The starting design is an antibody Fv that finds no well-defined position on its target, the MerR-type helix-turn-helix domain of the Escherichia coli transcriptional regulator MlrA. All structures here are computed, and every effect on binding is a prediction drawn from them rather than a measurement.

Target sequence: LYTIGEVALLCDINPVTLRAWQRRYGLLKPQRTDGGHRLFNDADIDRIREIKRWIDNGVQVSKVKMLLSN

Starting design: VH: EVQLVQSGAEVKKPGASVKVSCKASGYNFEYASTHWVRQAPGQGLEWIGGIYPGSGLTKYRQKFQGRVTMTADTSTSTVYMELSSLRSEDTAVYYCARFDLSDDDKDAIFGMDVWGQGTLVTVSS VL: DVQVTQSPSSLSASVGDRVTITCRSSQSDPLSADQLMLSWYLHKPGKAPQLLIYEASNLYSGVPDRFSGSGSGTDFTLTISSLQPEDFATYYCMQMIGWPPTFGQGTKVEIK

Computed backbone of the complex, before any changes:
Amino acid sequence: LYTIGEVALLCDINPVTLRAWQRRYGLLKPQRTDGGHRLFNDADIDRIREIKRWIDNGVQVSKVKMLLSN
Amino acid sequence: EVQLVQSGAEVKKPGASVKVSCKASGYNFEYASTHWVRQAPGQGLEWIGGIYPGSGLTKYRQKFQGRVTMTADTSTSTVYMELSSLRSEDTAVYYCARFDLSDDDKDAIFGMDVWGQGTLVTVSS
Amino acid sequence: DVQVTQSPSSLSASVGDRVTITCRSSQSDPLSADQLMLSWYLHKPGKAPQLLIYEASNLYSGVPDRFSGSGSGTDFTLTISSLQPEDFATYYCMQMIGWPPTFGQGTKVEIK
Repeated sequence: LYTIGEVALLCDINPVTLRAWQRRYGLLKPQRTDGGHRLFNDADIDRIREIKRWIDNGVQVSKVKMLLSN
Repeated sequence: EVQLVQSGAEVKKPGASVKVSCKASGYNFEYASTHWVRQAPGQGLEWIGGIYPGSGLTKYRQKFQGRVTMTADTSTSTVYMELSSLRSEDTAVYYCARFDLSDDDKDAIFGMDVWGQGTLVTVSS
Repeated sequence: DVQVTQSPSSLSASVGDRVTITCRSSQSDPLSADQLMLSWYLHKPGKAPQLLIYEASNLYSGVPDRFSGSGSGTDFTLTISSLQPEDFATYYCMQMIGWPPTFGQGTKVEIK
């Protein structure tokens, strides 16, 4: 499992962006520790990379959720 | 009290390696990343790389890739940075810093909030 | 890499002056909801850097409220509303929009 900071490093993405993707756009459903910290598994990492690919190809972040299957 | 304490000054010859330690105390070492930043004489701050101590995950600035290695010992809460193939332009003060990524939405600080005292590394023939 | 450029590179000021330092990034973050990981640091010779402002505008704990940060997109400002003797230092911004993090060149604030 990975913390939000580790995911930011692995995926070359701002942790504030990852929070917004989860909270505002509902794109991610990471696990939480007892202390409320987000934990990401390998499937979450794959999903983050997929989201980034859509946005890099010109899709607005607000429209990505409908393009993700499951 | 949150602290980062670094090892002492080093004098090295070109081609040698240096290993600087950074001992953390007063916080949960596993929920933060440790980053290294240097300042050469007359220059600004330059990020070198970072490590997550629990996983050992590292990322380095491209110009240091192949010359820098960062490791952590969680039993002693200590991070190490080793820089090899030293050149005179590597003369600098090297800082370690905590990047606090505690992911409580109310208290998250996304910045380098605690710094070590610095370690002068001098490379001269 | 995302570059950040500070201005001015140095300035001279007196105690009590209002000081403004700017930081401009070479690009904005296309992946986010307009928030930028930009932070401001104070650095004095012989001492470690000190965090002043994080996430562009949030005052770090223990930092006097004469310091403030503002800006979004590519343009960011650090303001010292009334300069004090302990504020003579070099100031750096740091971006973490993307990897790697980069520091601005620094702004040296000197006594007039």

Numbering is sequential along each chain. Binder residues carry the label VH or VL, and unlabelled residues belong to the target.

The first candidate, VH F110W + VL W99R, enlarges an aromatic ring in CDR-H3 and replaces another with a positive charge in CDR-L3. Neither original residue has an identifiable partner. What the pair produces is equally poor predicted binding, and it is dropped.

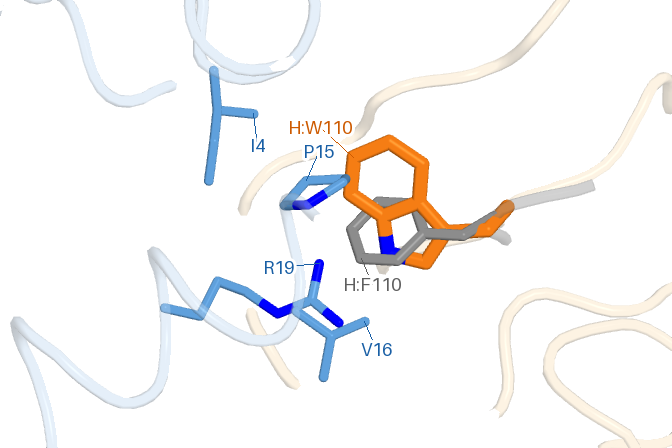
VH F110W is shown with the old side chain gray, the new one orange, and target Ile4, Pro15, Val16 and Arg19 blue. Throughout, dashed lines are the polar contacts of just the one model drawn; the text goes by what most predictions agree on, which may be fewer bonds.

VH S102L + D103Y puts bulkier, more hydrophobic side chains at two polar CDR-H3 positions. This leaves the modelled hold as weak as before, with no reliable contacts to interpret.

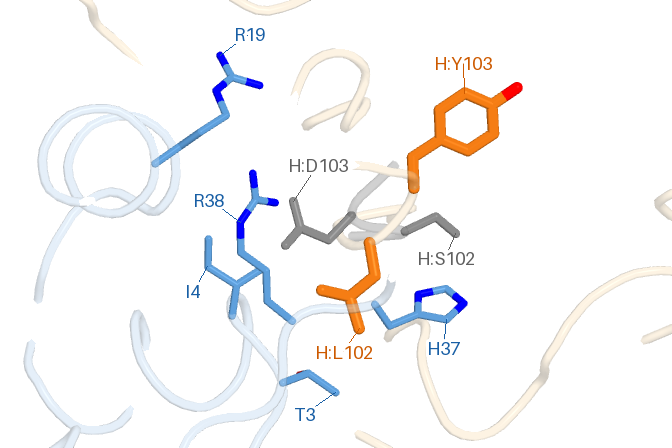
VH S102L + D103Y is shown with target Thr3, Ile4, Arg19, His37 and Arg38.

VH Y52H + VL E55Y shrinks a ring in CDR-H2 and trades an acid for an aromatic in CDR-L2. Predicted affinity stays at its low starting level.

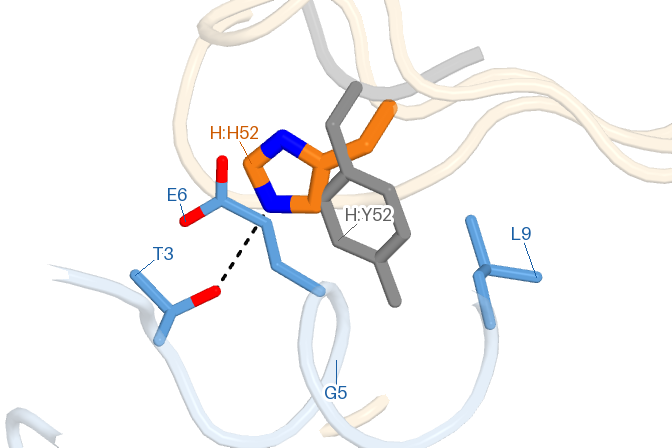
VH Y52H appears with target Thr3, Gly5, Glu6 and Leu9.

VL S32A + W99Y removes a hydroxyl from CDR-L1 and turns an indole into a phenol in CDR-L3. These swaps produce no improvement in computed binding.

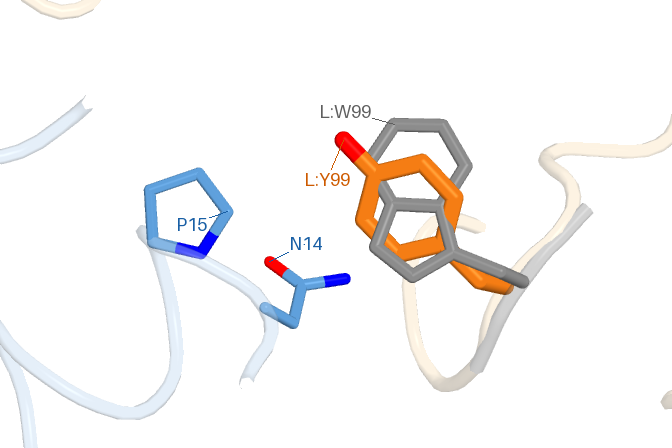
VL W99Y is shown with target Asn14 and Pro15, the old binder overlaid on the new pose.

VH Y52D + K59V makes CDR-H2 more negative by adding an acid and removing a lysine. The expected hold remains as poor as that of the starting design.

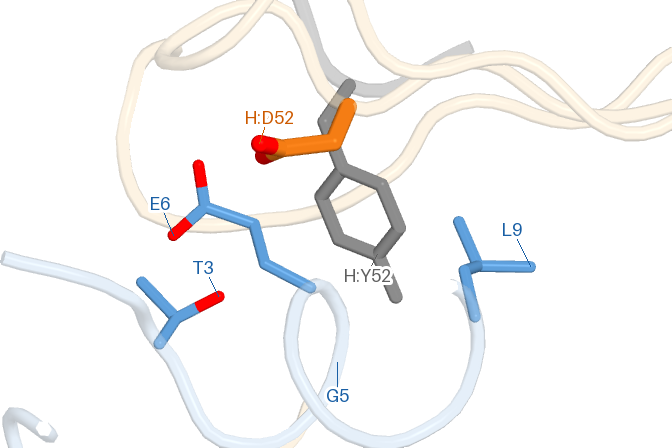
VH Y52D is drawn with target Thr3, Gly5, Glu6 and Leu9.

VH L57R + F110W adds a positive charge to CDR-H2 alongside the larger CDR-H3 ring. Modelled affinity is no better, and the binder's placement remains uncertain.

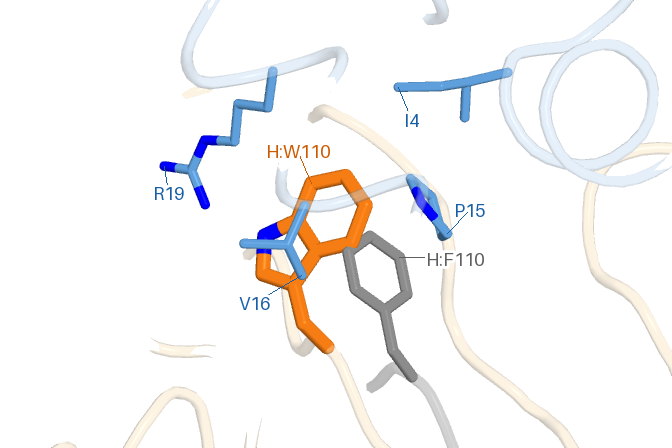
VH F110W appears with target Ile4, Pro15, Val16 and Arg19.

VH Y52K + F110E replaces two aromatics with charged side chains. The result is again poor predicted binding, so the starting design stays in place.

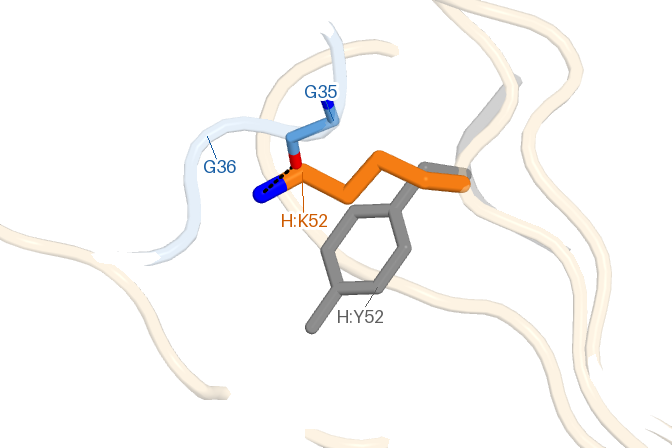
VH Y52K is shown with target Gly35 and Gly36, the old binder overlaid on the new pose.

VH L101Y + D104S adds an aromatic ring and removes an acid at CDR-H3 positions with no assignable contacts. It leaves the predicted hold tighter and becomes the best design so far. Neither new residue touches the target consistently, so direct contacts do not explain the gain. A change in loop shape or charge may help the binder settle, but the two swaps cannot be separated.

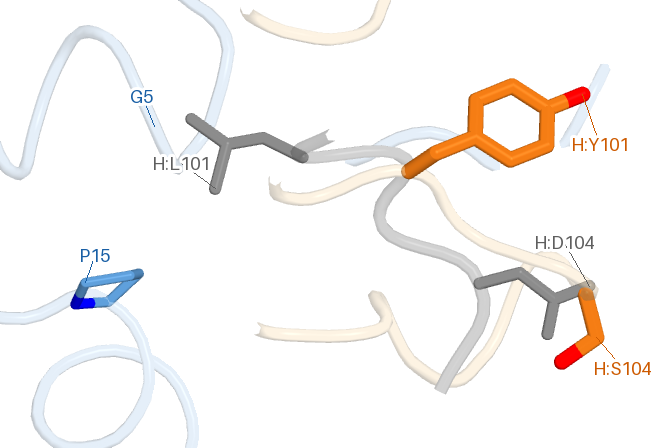
VH L101Y + D104S is drawn with target Gly5 and Pro15.

VH K106Y + VL W99F replaces a lysine that grazes Arg38 and a tryptophan that rests on Leu9, in the target's first helix. Predicted affinity is roughly maintained, and the pair is not kept. VH Tyr106 finds no lasting partner, while VL Phe99 still meets Leu9, suggesting that a smaller ring suffices there. Elsewhere, VH Tyr52 shifts from Gly5 and Leu9 to Thr3.

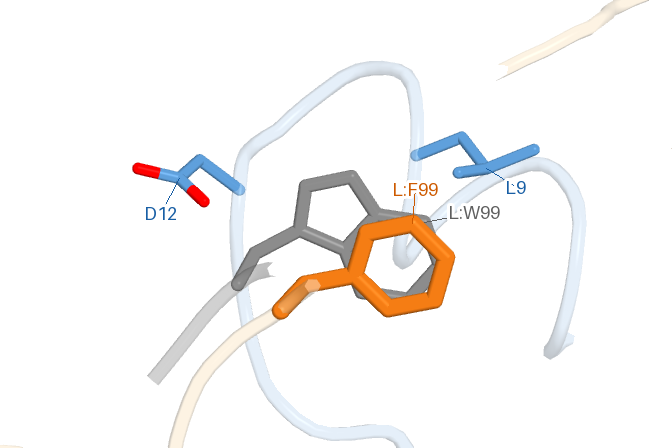
VL W99F appears with target Leu9 and Asp12.

The next candidate is VH Y52F + VH D105G + VL L31Y. VH Tyr52 lies against Gly5, Glu6 and Leu9 and hydrogen-bonds to the Gly5 backbone, VH Asp105 has no regular partner, and VL Leu31 in CDR-L1 touches Ile13, Lys52 and Ile55. Together the swaps produce tighter predicted binding, and all are carried forward.

VL Tyr31 keeps the leucine's partners, adds Trp21 and Asp56, and hydrogen-bonds to the latter. Tyrosine plausibly suits this site because its ring covers a largely hydrophobic patch while its hydroxyl reaches an acid. VH Phe52 retains its packing without the hydroxyl, and the VH Gly105 backbone bonds to Arg23, which loses its salt bridge to VH Asp107. VH Tyr101 now lies against Gly5 and Pro15. No single swap can be given the credit.

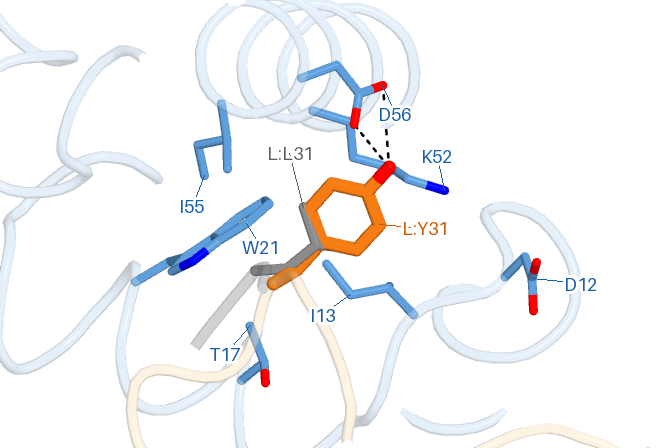
VL L31Y is shown with target Ile13, Trp21, Lys52, Ile55 and Asp56.

VH Y101H + VL A33P alters the tyrosine that covers Ile4, Gly5 and Pro15 and a CDR-L1 alanine that brushes Tyr25. It leaves the modelled hold looser than in the best design so far. VH His101 keeps only Gly5, while VL Pro33 gains packing against Tyr25 and Val61. Reduced hydrophobic cover, including the loss of VL Trp99 from Leu9, may be responsible, as may proline's constraint on the loop.

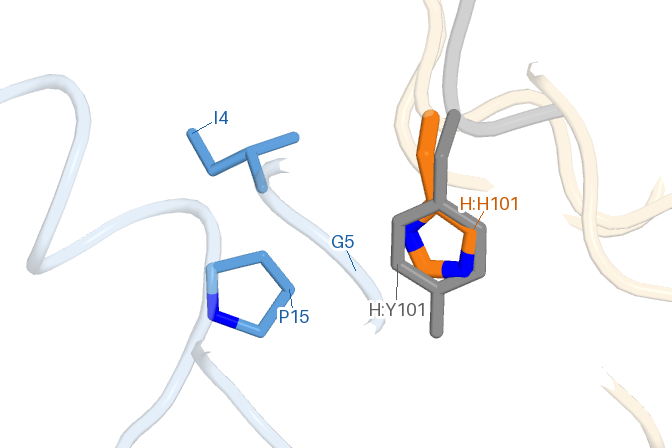
VH Y101H is drawn with target Ile4, Gly5 and Pro15.

VH Y31N + F52L removes two rings, one in CDR-H1 against Thr3 and His37, the other against Gly5, Glu6 and Leu9. Predicted affinity decreases. VH Asn31 only skims His37, whereas VH Leu52 keeps the same partners, and a new salt bridge from VH Lys59 to Asp12 does not make up the difference. Lost aromatic surface is a likely cause, though either swap could contribute.

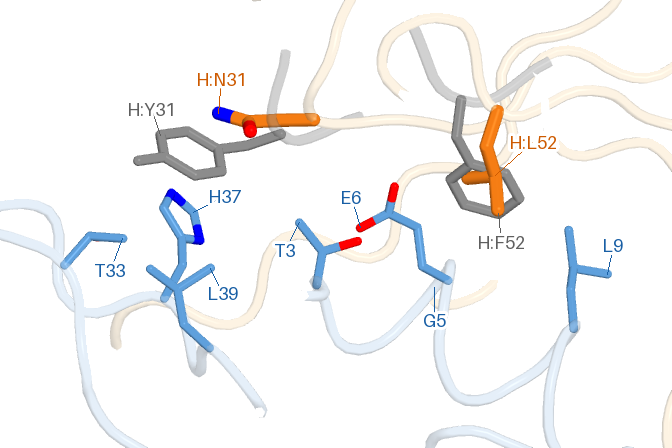
VH Y31N + F52L appears with target Thr3, Gly5, Glu6, Leu9 and His37.

VL D29T + M37I changes a CDR-L1 aspartate in light contact with Asn14 and Thr17 and a methionine lying across Asn14, Pro15 and Val16. What it produces is essentially unaltered computed binding, and it is set aside. Both new residues keep their predecessors' contacts, so isoleucine appears to be an adequate hydrophobic substitute.

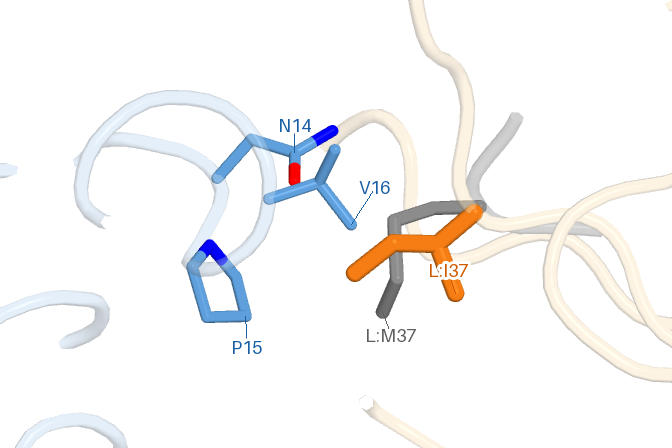
VL M37I is shown with target Asn14, Pro15 and Val16.

VH Y101H + S104Y again replaces the tyrosine on Ile4, Gly5 and Pro15, this time together with a serine that touches Gly36. The predicted hold stays about as it was, and neither swap is adopted. VH His101 again reaches only Gly5, but VH Tyr104 meets His37, and salt bridges form from VH Asp103 to Arg32 and from VH Asp107 to Arg23. These may offset the smaller ring, or histidine may cost little in the first place.

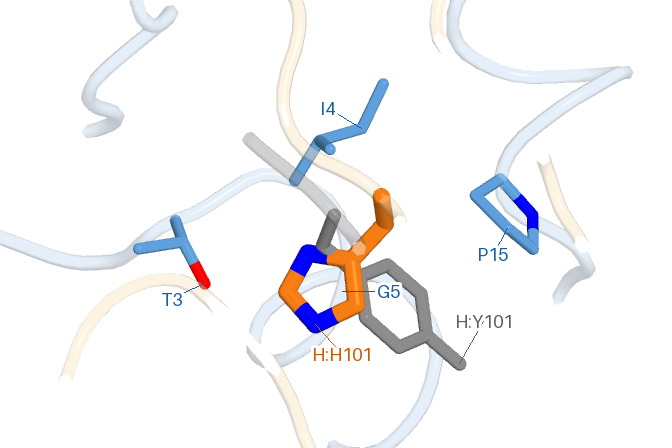
VH Y101H appears with target Thr3, Ile4, Gly5 and Pro15.

VL M37H + W99L exchanges the methionine on Asn14, Pro15 and Val16 and the tryptophan on Leu9. Modelled affinity is approximately maintained, so the best design so far stands. VL His37 has only a glancing contact with Asn14, while VL Leu99 still meets Leu9. The methionine's packing seems dispensable here, perhaps because VH Leu57 also reaches Leu9 and VH Ser104 bonds to target His37.

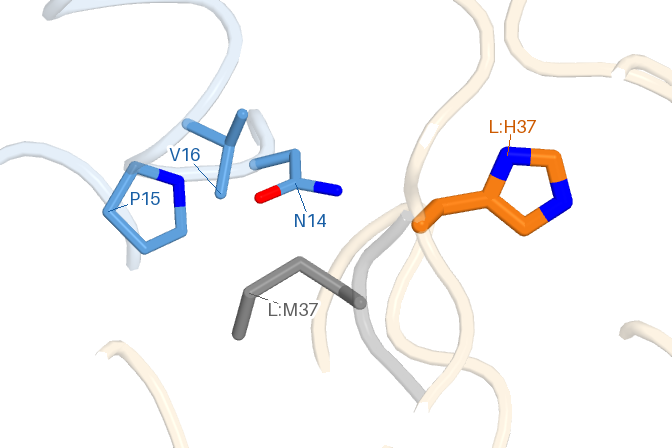
VL M37H is drawn with target Asn14, Pro15 and Val16.

VH G105D + VL A33P + VL D34E replaces the glycine whose backbone bonds to Arg23, the alanine at the edge of Tyr25 and an aspartate that just reaches Arg24. The combination probably produces weaker predicted binding and is not kept. Yet VH Asp105 forms a salt bridge with Arg32, VL Pro33 meets Tyr25 and Val61, and VL Glu34 pairs with Arg24 and hydrogen-bonds to Tyr25. Both VH Tyr101 and VL Met37 lose Pro15, however, and salt bridges that compete with water may be poor compensation for that packing.

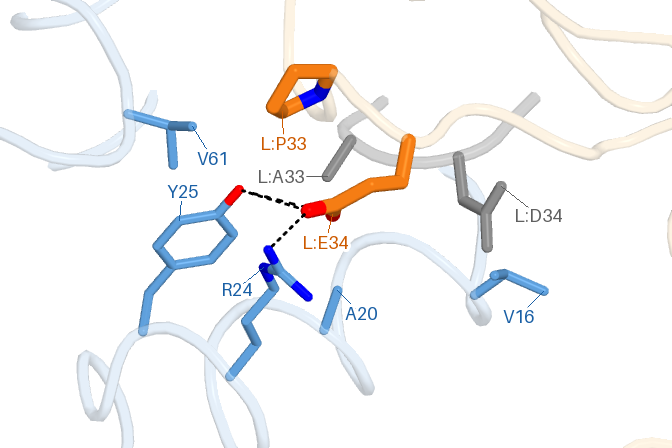
VL A33P + D34E is shown with target Val16, Ala20, Arg24, Tyr25 and Val61.

VH S104L + VH F110W + VL Y31T changes the serine on Gly36, the phenylalanine on Pro15, Val16 and Arg19, and the tyrosine in the patch around Trp21. It leaves the expected hold looser. VH Leu104 touches Gly35 and Gly36, and VH Trp110 keeps the phenylalanine's partners. VL Thr31, in contrast, gives up the whole patch and the Asp56 hydrogen bond, and merely grazes Thr17. Its short reach is the likeliest cause, although the swap is not tested alone.

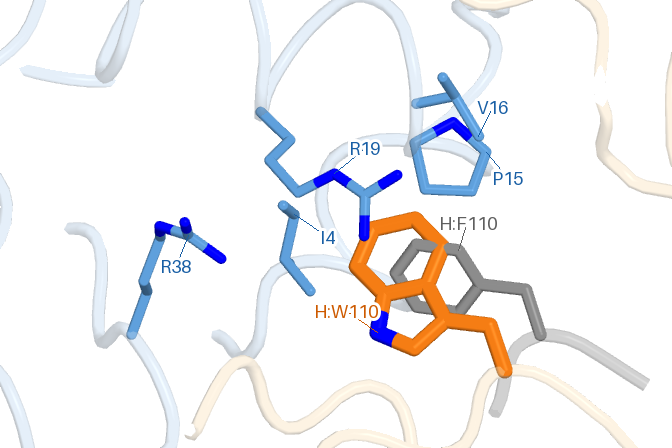
VH F110W is drawn with target Ile4, Pro15, Val16, Arg19 and Arg38.

VL Q35D + W99Y replaces a CDR-L1 glutamine with no persistent contact and the tryptophan on Leu9. Predicted affinity increases, making this the best design so far. VL Asp35 likewise lacks a partner, and VL Tyr99 stays on Leu9. The VL Ile97 backbone gains a hydrogen bond to Asn14, while that from VH Gly105 to Arg23 disappears. The tyrosine may let CDR-L3 settle differently, or the acid may complement the target's arginines at a distance. Other candidates with a smaller VL residue 99 show no gain, including one with tyrosine, so context probably matters.

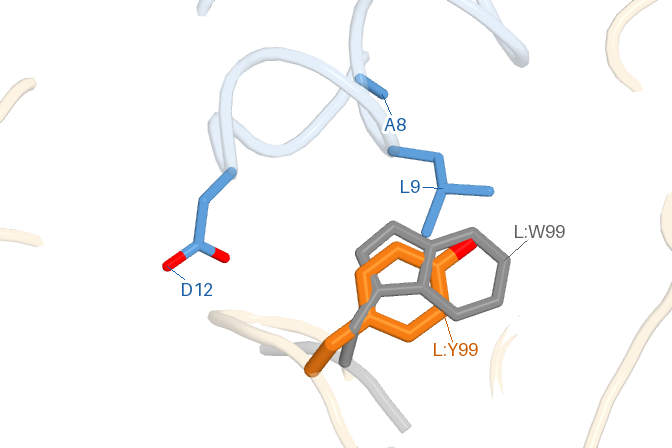
VL W99Y appears with target Ala8, Leu9 and Asp12.

VH S102D + VH K106P + VL M96E alters a serine that brushes His37, a lysine without a stable partner and a CDR-L3 methionine that skims Asn14. These swaps produce weaker modelled binding and are discarded. VH Asp102 contacts Ile4, His37 and Arg38, forming both a salt bridge to Arg38 and a hydrogen bond to its backbone. The VL Glu96 backbone bonds to Asn14, and VH Pro106 remains unengaged. Meanwhile VH Phe110 loses Pro15 and Val16, which suggests that the new polar contacts come at the expense of more useful hydrophobic packing.

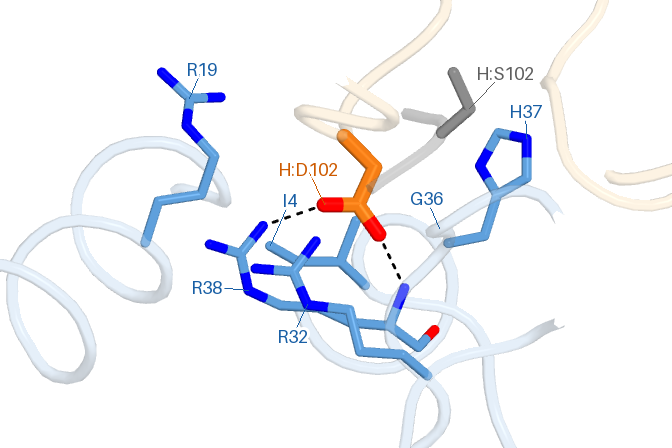
VH S102D is shown with target Ile4, Arg19, Arg32, His37 and Arg38, the old binder overlaid on the new pose.

The best design overall carries VH Y52F + L101Y + D104S + D105G and VL L31Y + Q35D + W99Y. It is predicted to bind far better than the starting design, with moderate confidence in the modelled interface.

Final design: VH: EVQLVQSGAEVKKPGASVKVSCKASGYNFEYASTHWVRQAPGQGLEWIGGIFPGSGLTKYRQKFQGRVTMTADTSTSTVYMELSSLRSEDTAVYYCARFDYSDSGKDAIFGMDVWGQGTLVTVSS VL: DVQVTQSPSSLSASVGDRVTITCRSSQSDPYSADDLMLSWYLHKPGKAPQLLIYEASNLYSGVPDRFSGSGSGTDFTLTISSLQPEDFATYYCMQMIGYPPTFGQGTKVEIK

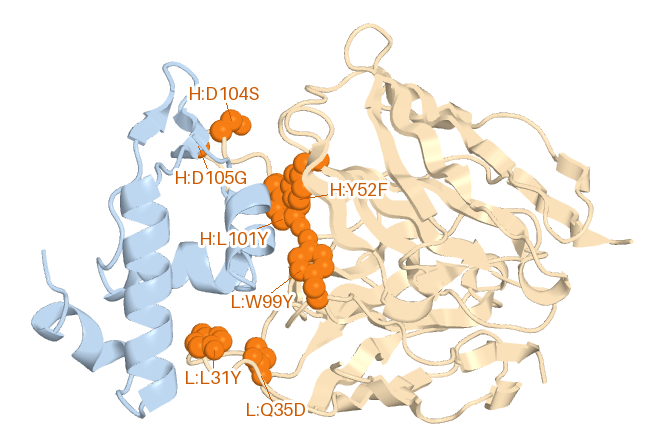
The final complex has the target in pale blue, the binder in pale orange and the side chains that differ from the start as orange spheres.

For this target, the predictions favor aromatic and hydrophobic cover of three surfaces. The patch formed by Ile13, Trp21, Lys52 and Ile55 suits VL Tyr31, which also hydrogen-bonds to Asp56. The helix beginning at Pro15 and Val16 takes the rings of VH Tyr101 and VH Phe110, supported by the more replaceable VL Met37. The first helix, around Gly5 and Leu9, takes VH Phe52 and VL Tyr99, although several hydrophobic side chains at the latter position reach Leu9. Nearby, the ring of VH Tyr31 covers Thr3 and His37.

Around this packing, the favored design matches the target's arginines with acids: VH Asp103 with Arg38, VH Asp107 with Arg23, VL Asp34 with Arg24 and VL Glu55 with Arg19. The predictions disfavor combinations that put a small polar residue at position 31 of either chain, introduce proline at VL position 33, or gain salt bridges while giving up packing on Pro15. Because every candidate carries several swaps, these preferences for individual positions remain inferences.